A tyrosine on a strand of the target, a bacterial YchJ-like middle NTF2-like domain-containing protein, is the landmark of this site: the first and fourth helices of a 76-residue minibinder both rest against it. Plausible as they may be, the structures and binding effects described here are predictions, not measurements.

Target: MDCFCHSGKKYSECCEPHHSGLILPDSLSLMRSRYAAYAKGLSNYIIATTHPKNPSYKSNKEKWKSEIDGFCRKTRFNDLKIIDNQEEGLNGIVTFKAYLEQEGEKYCLFEKSTFEKVNGKWLYRKGELLTE

Starting binder: GMSIREQIVRGVKRILRENPGDKDIAEALRLLEEPMTSKEDARKALRAIEKLDRRGFKEAKRLVRLMKRFIDIMRQ

This is the structural model for those sequences.
Amino acid sequence: MDCFCHSGKKYSECCEPHHSGLILPDSLSLMRSRYAAYAKGLSNYIIATTHPKNPSYKSNKEKWKSEIDGFCRKTRFNDLKIIDNQEEGLNGIVTFKAYLEQEGEKYCLFEKSTFEKVNGKWLYRKGELLTE
Amino acid sequence: GMSIREQIVRGVKRILRENPGDKDIAEALRLLEEPMTSKEDARKALRAIEKLDRRGFKEAKRLVRLMKRFIDIMRQ
């Protein structure tokens, strides 16, 4: 099974070790494994890897999970292209294009994602959707 | 392909070109060209585009739909 993050690797050798908790990701691997988690509907992984200070962080976990599940069900995660990744100390940045499809309409997201390492674990801190 | 944010920006620019000097269209464009790092930033832009839809500008309904998807994606 090819990985859902579109790395060209098998899922078992790419994102599965991160999803299972066997291997803690770095910032790039966290970004890829979150994309794969959306594609697989692994909403608990999304919640567990979101920084508490992320503007999208929600205290009502049941509602938050339901919203993620809904997003995953209506979305196809067709491709992912990494543009840049820089990691320094406790901060990581990944710039990427994600190719999504909802209700037969295709979308390209161009995003700069920021990650922070907290108590040995990388967490998704915030994202900015860019223009060309 | 063109990103969703770029599609919205270009759509509003097309409306402005067809209606030069319109303050509501210019305000929508200004909000869209500023950094959008919060949900409130995006909701302000949505309200501005919804105003264009209510005024009956060409393609504004499509831009409202795209902007709502943009906000939905920002939540993720």

That tyrosine is Y107. The binder's N-terminal end also meets the target's tail, L129 to E132, while helix 4 faces the acidic target residues E103 and E105. Each mutation is made on the incumbent, the best design so far.

## Round 1: D72E

D72E, in helix 4, ranks about level with the starting design, which stays the incumbent. Either acid forms a salt bridge with target K74, so the extra methylene seems to matter little.

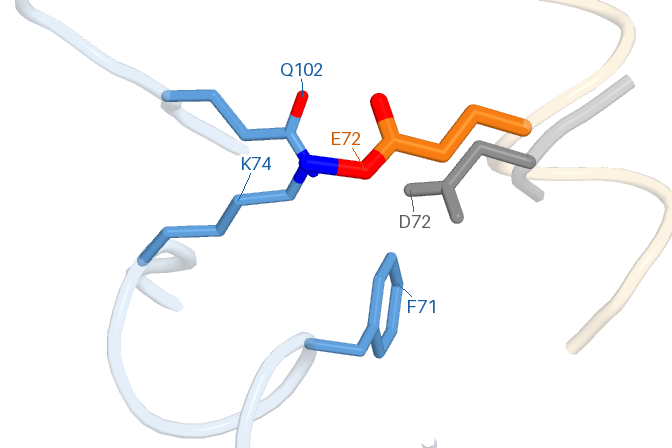
D72E, with the old side chain in gray, the new one in orange, and target F71, K74 and Q102 in blue. Dashes in these pictures mark polar contacts in a single prediction; the text follows the consensus of the predictions, so the two can differ.

## Round 2: M74I

M74I is predicted to bind worse. The methionine, in the binder's C-terminal loop, hydrogen-bonds through its backbone to target S56, and the variant cannot be placed reliably. A backbone contact alone does not explain the side-chain preference.

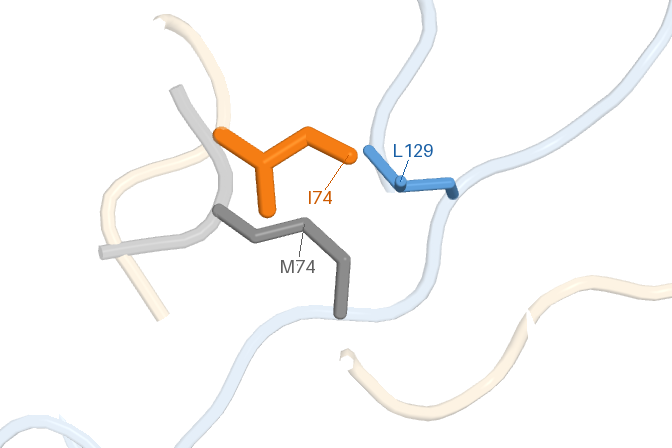
M74I beside target L129.

## Round 3: R65I

R65I scores below the incumbent. The arginine reaches from helix 4 to pair with target E105. The variant's pose is uncertain, but isoleucine cannot make that salt bridge, a likely reason for the drop.

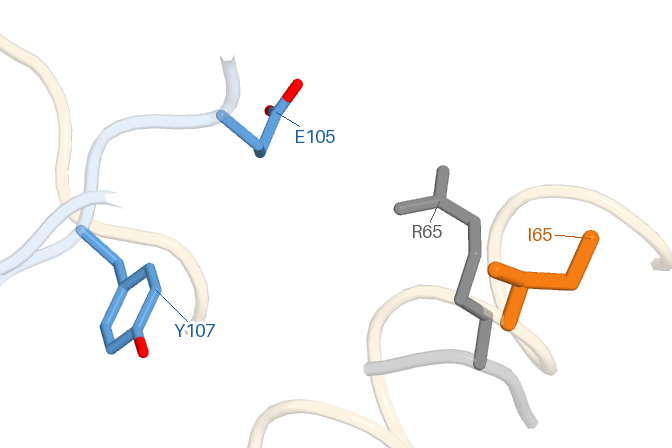
R65I with target E105 and Y107.

## Round 4: I73R

With I73R, the design ranks worse. This helix 4 isoleucine sits against target L109, and its replacement leaves no dependable binding geometry. A long, charged side chain probably suits that hydrophobic spot poorly.

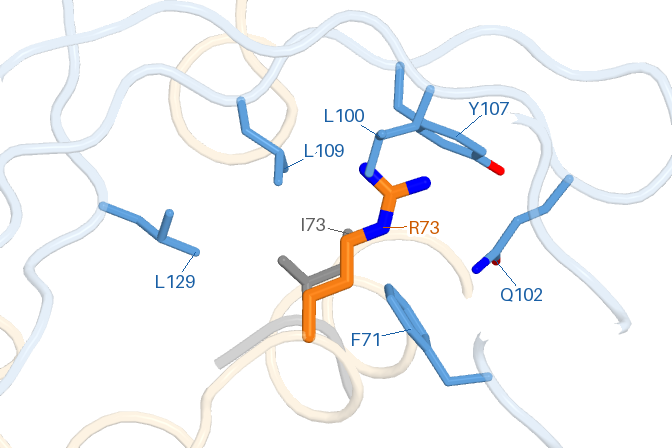
I73R laid onto the earlier design's pose, among target F71, L100, Y107, L109 and L129.

## Round 5: E6V

E6V, in helix 1, is predicted to bind worse. The glutamate lies against target E132, acid beside acid, yet simply removing its charge is apparently not enough. Where valine would sit is unresolved.

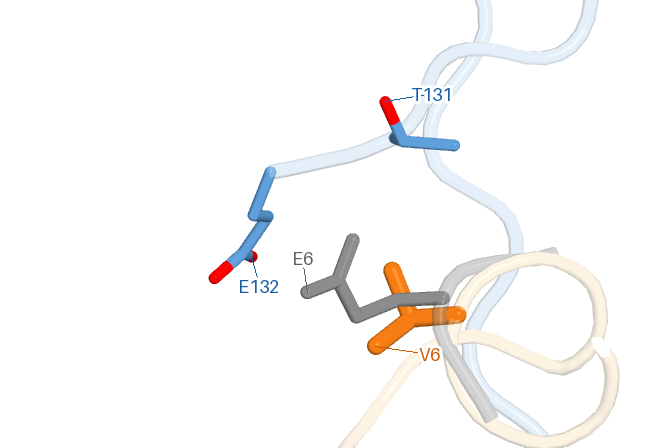
E6V next to target T131 and E132.

## Round 6: R69E

R69E ranks worse. From helix 4, the arginine forms salt bridges with target E103 and E105, hydrogen-bonds to the Q102 backbone, and both leans on and hydrogen-bonds to Y107. The variant has no trustworthy pose; presumably the target's acids repel the glutamate.

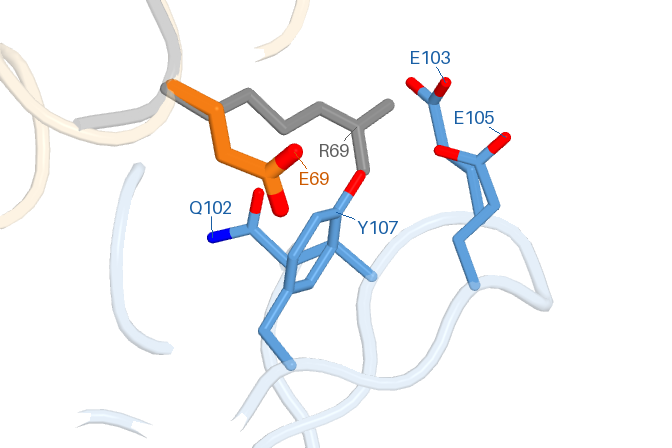
R69E superimposed on the earlier design's pose, with target Q102, E103, E105 and Y107.

## Round 7: E6Y

E6Y scores about the same as the incumbent and is not kept. Whether tyrosine takes over the contact with target E132 is unclear, since its placement is doubtful, so the contacts cannot say why it fares better than valine.

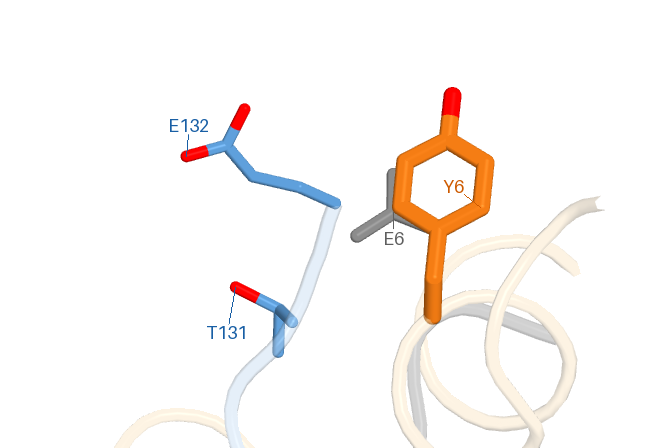
E6Y alongside target T131 and E132.

## Round 8: S3K

S3K scores below the incumbent. The serine, in the loop just before helix 1, hydrogen-bonds to the backbone of target L130. Lysine gives no convincing arrangement and may be too long for such a close contact.

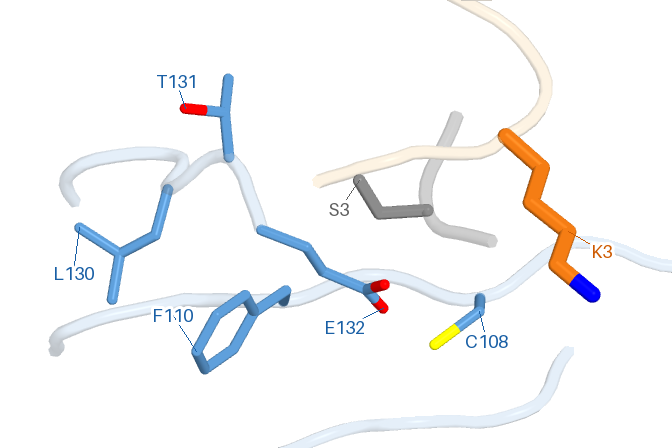
S3K amid target C108, F110 and L130 to E132.

## Round 9: E6S

E6S is predicted to bind far better and becomes the incumbent. Where glutamate merely lay against target E132, serine hydrogen-bonds to both its backbone and its side chain. Binder S3 also gains a hydrogen bond to E132 and contact with target C108, and binder M36 pairs backbone to backbone with target L129, although binder R69 loses its salt bridge to target E105. Valine and tyrosine remove the charge too, so the benefit probably comes from a small side chain with a well-placed hydroxyl.

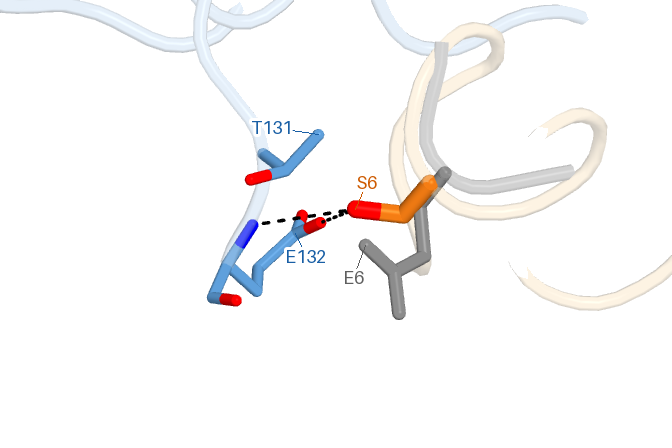
E6S with target T131 and E132.

## Round 10: L66E

L66E ranks worse than the new incumbent. The helix 4 leucine rests on target Y107, whereas glutamate finds no lasting partner, and binder I73 loses touch with target L100. The aromatic ring likely prefers a nonpolar neighbor here.

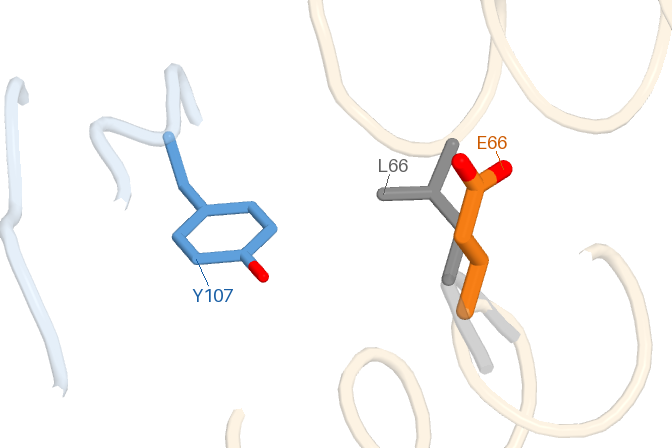
L66E beside target Y107.

## Round 11: P35Y

P35Y scores below the incumbent. The loop proline only grazes target E128, and tyrosine makes fuller contact with it. Next door, however, binder M36 loses its backbone bond to target L129, and binder T37 comes off E128. Proline may hold the loop in a shape that serves these neighbors.

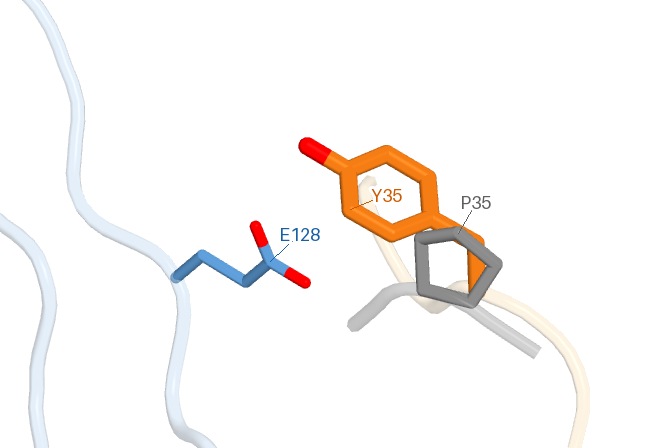
P35Y next to target E128.

## Round 12: R69Y

R69Y leaves the ranking essentially unchanged, and arginine stays. Tyrosine keeps contact with target Q102 and Y107, adds E105, and replaces the salt bridge to E103 with a hydrogen bond. Positive charge thus seems dispensable if the side chain offers bulk and a hydrogen-bond donor.

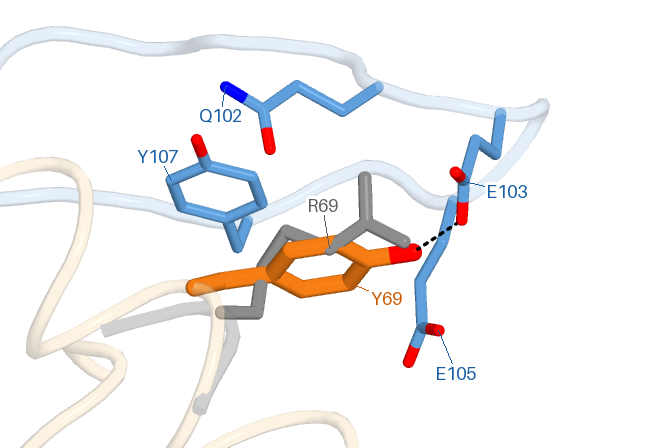
R69Y among target Q102, E103, E105 and Y107.

## Round 13: R75P

R75P ranks better and is carried forward with E6S. By this stage the arginine, in the C-terminal loop, has no consistent target partner, and proline only brushes target S56, E111, Y124 and L129. Those contacts hardly explain the gain. Proline may stiffen the loop, and it may help that binder K39 no longer lies near the like charge of target K58.

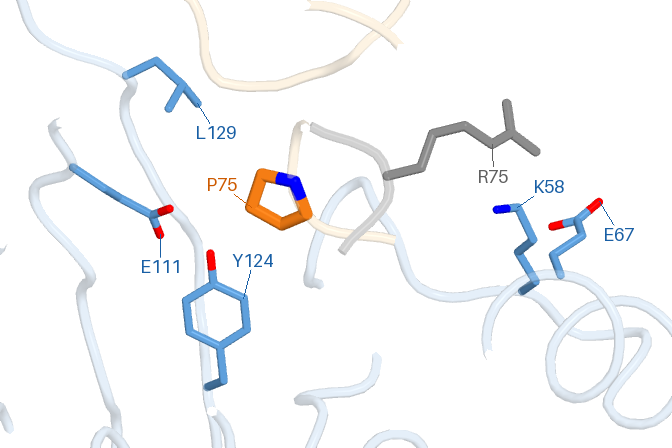
R75P with target K58, E67, E111, Y124 and L129.

## Round 14: R5L

R5L is predicted to bind better and joins the incumbent. In helix 1, the arginine hydrogen-bonds to the backbone of target L129 and touches T131. Leucine gives up that bond but nestles against L129, L130 and T131. Binder S6, M36 and P75 gain packing against target T131, L129 and Y38, respectively, while binder D72 loses its salt bridge to target K74. A snugger fit along the tail plausibly outweighs the losses.

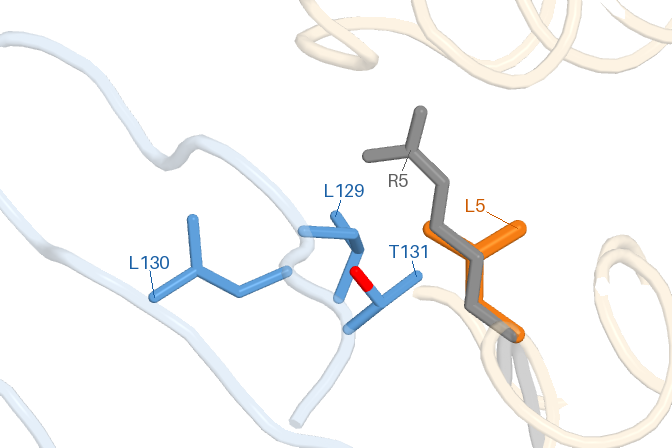
R5L alongside target L129, L130 and T131.

## Round 15: S3W

S3W scores far below the incumbent. The serine touches target C108 and hydrogen-bonds to E132. Tryptophan spreads across target K97, C108, F110 and E132, but the backbone bond from binder I4 to C108 disappears, as does the bond from binder S6 to the E132 side chain. New backbone pairing by binder M2 apparently fails to compensate.

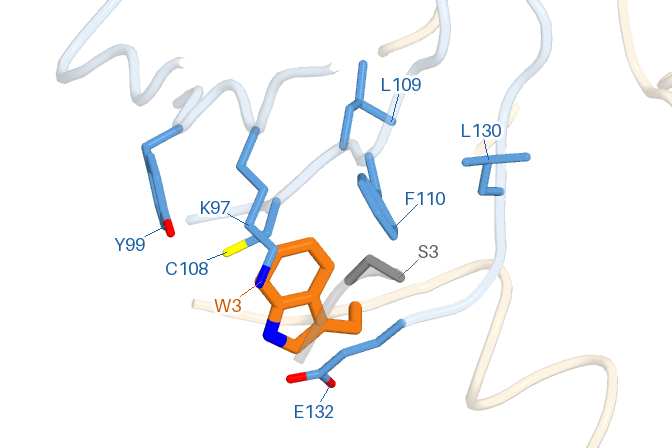
S3W among target residues including K97, C108, F110 and E132.

## Round 16: S3L

S3L ranks far worse. Leucine trades serine's hydrogen bonding for contact with target C108, F110 and T131, and binder I4 and S6 lose the same bonds as with tryptophan. Together with lysine, these results suggest that bulk here disturbs a close-fitting polar network.

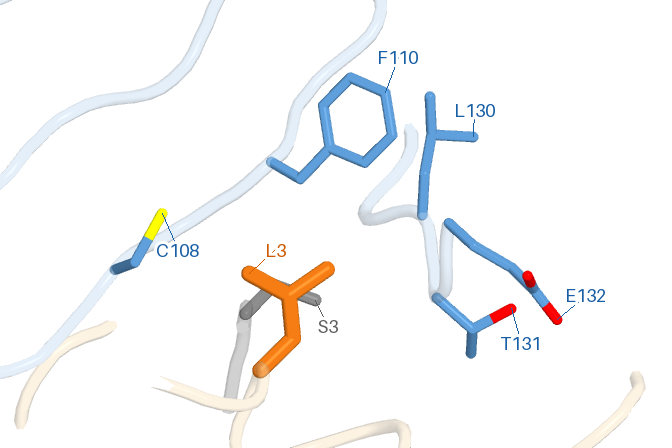
S3L with target C108, F110 and L130 to E132.

## What the predictions favor

The best design overall is E6S+R75P+R5L, which is predicted to bind far better than the start and has a confidently modelled interface.

Final binder: GMSILSQIVRGVKRILRENPGDKDIAEALRLLEEPMTSKEDARKALRAIEKLDRRGFKEAKRLVRLMKRFIDIMPQ

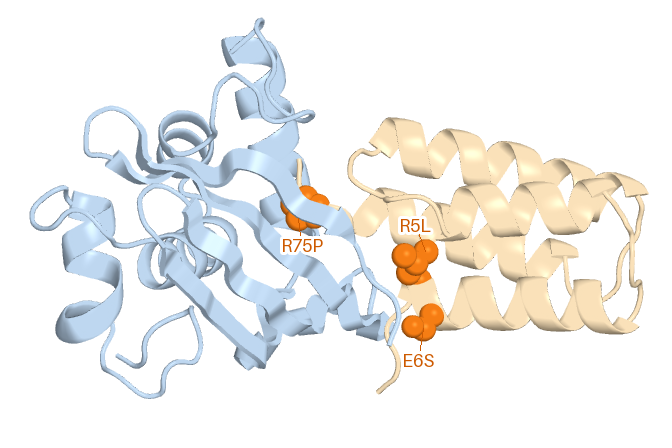
The whole final complex, with the target in pale blue, the binder in pale orange, and the side chains changed by E6S+R75P+R5L as orange spheres.

At the target's tail, the predictions favor small hydroxyl side chains at binder positions 3 and 6, both hydrogen-bonding to target E132, and a leucine at 5 lying along target L129 to T131. Backbone pairing supports this patch, binder I4 with target C108 and binder M36 with target L129.

On helix 4, they favor hydrophobic residues at 66 and 73, facing the target's Y107 and L109 surface, with binder F70 alongside. Position 69 suits a large hydrogen-bond donor, arginine or tyrosine, directed at target E103. Arginine is preferred over isoleucine at 65, and methionine over isoleucine at 74, while either acid serves at 72. Proline is the better of the residues tried at loop positions 35 and 75.

The predictions argue against bulk at binder position 3, acids at 66 or 69, arginine at 73, and added side-chain contact that costs a neighbor its backbone hydrogen bond.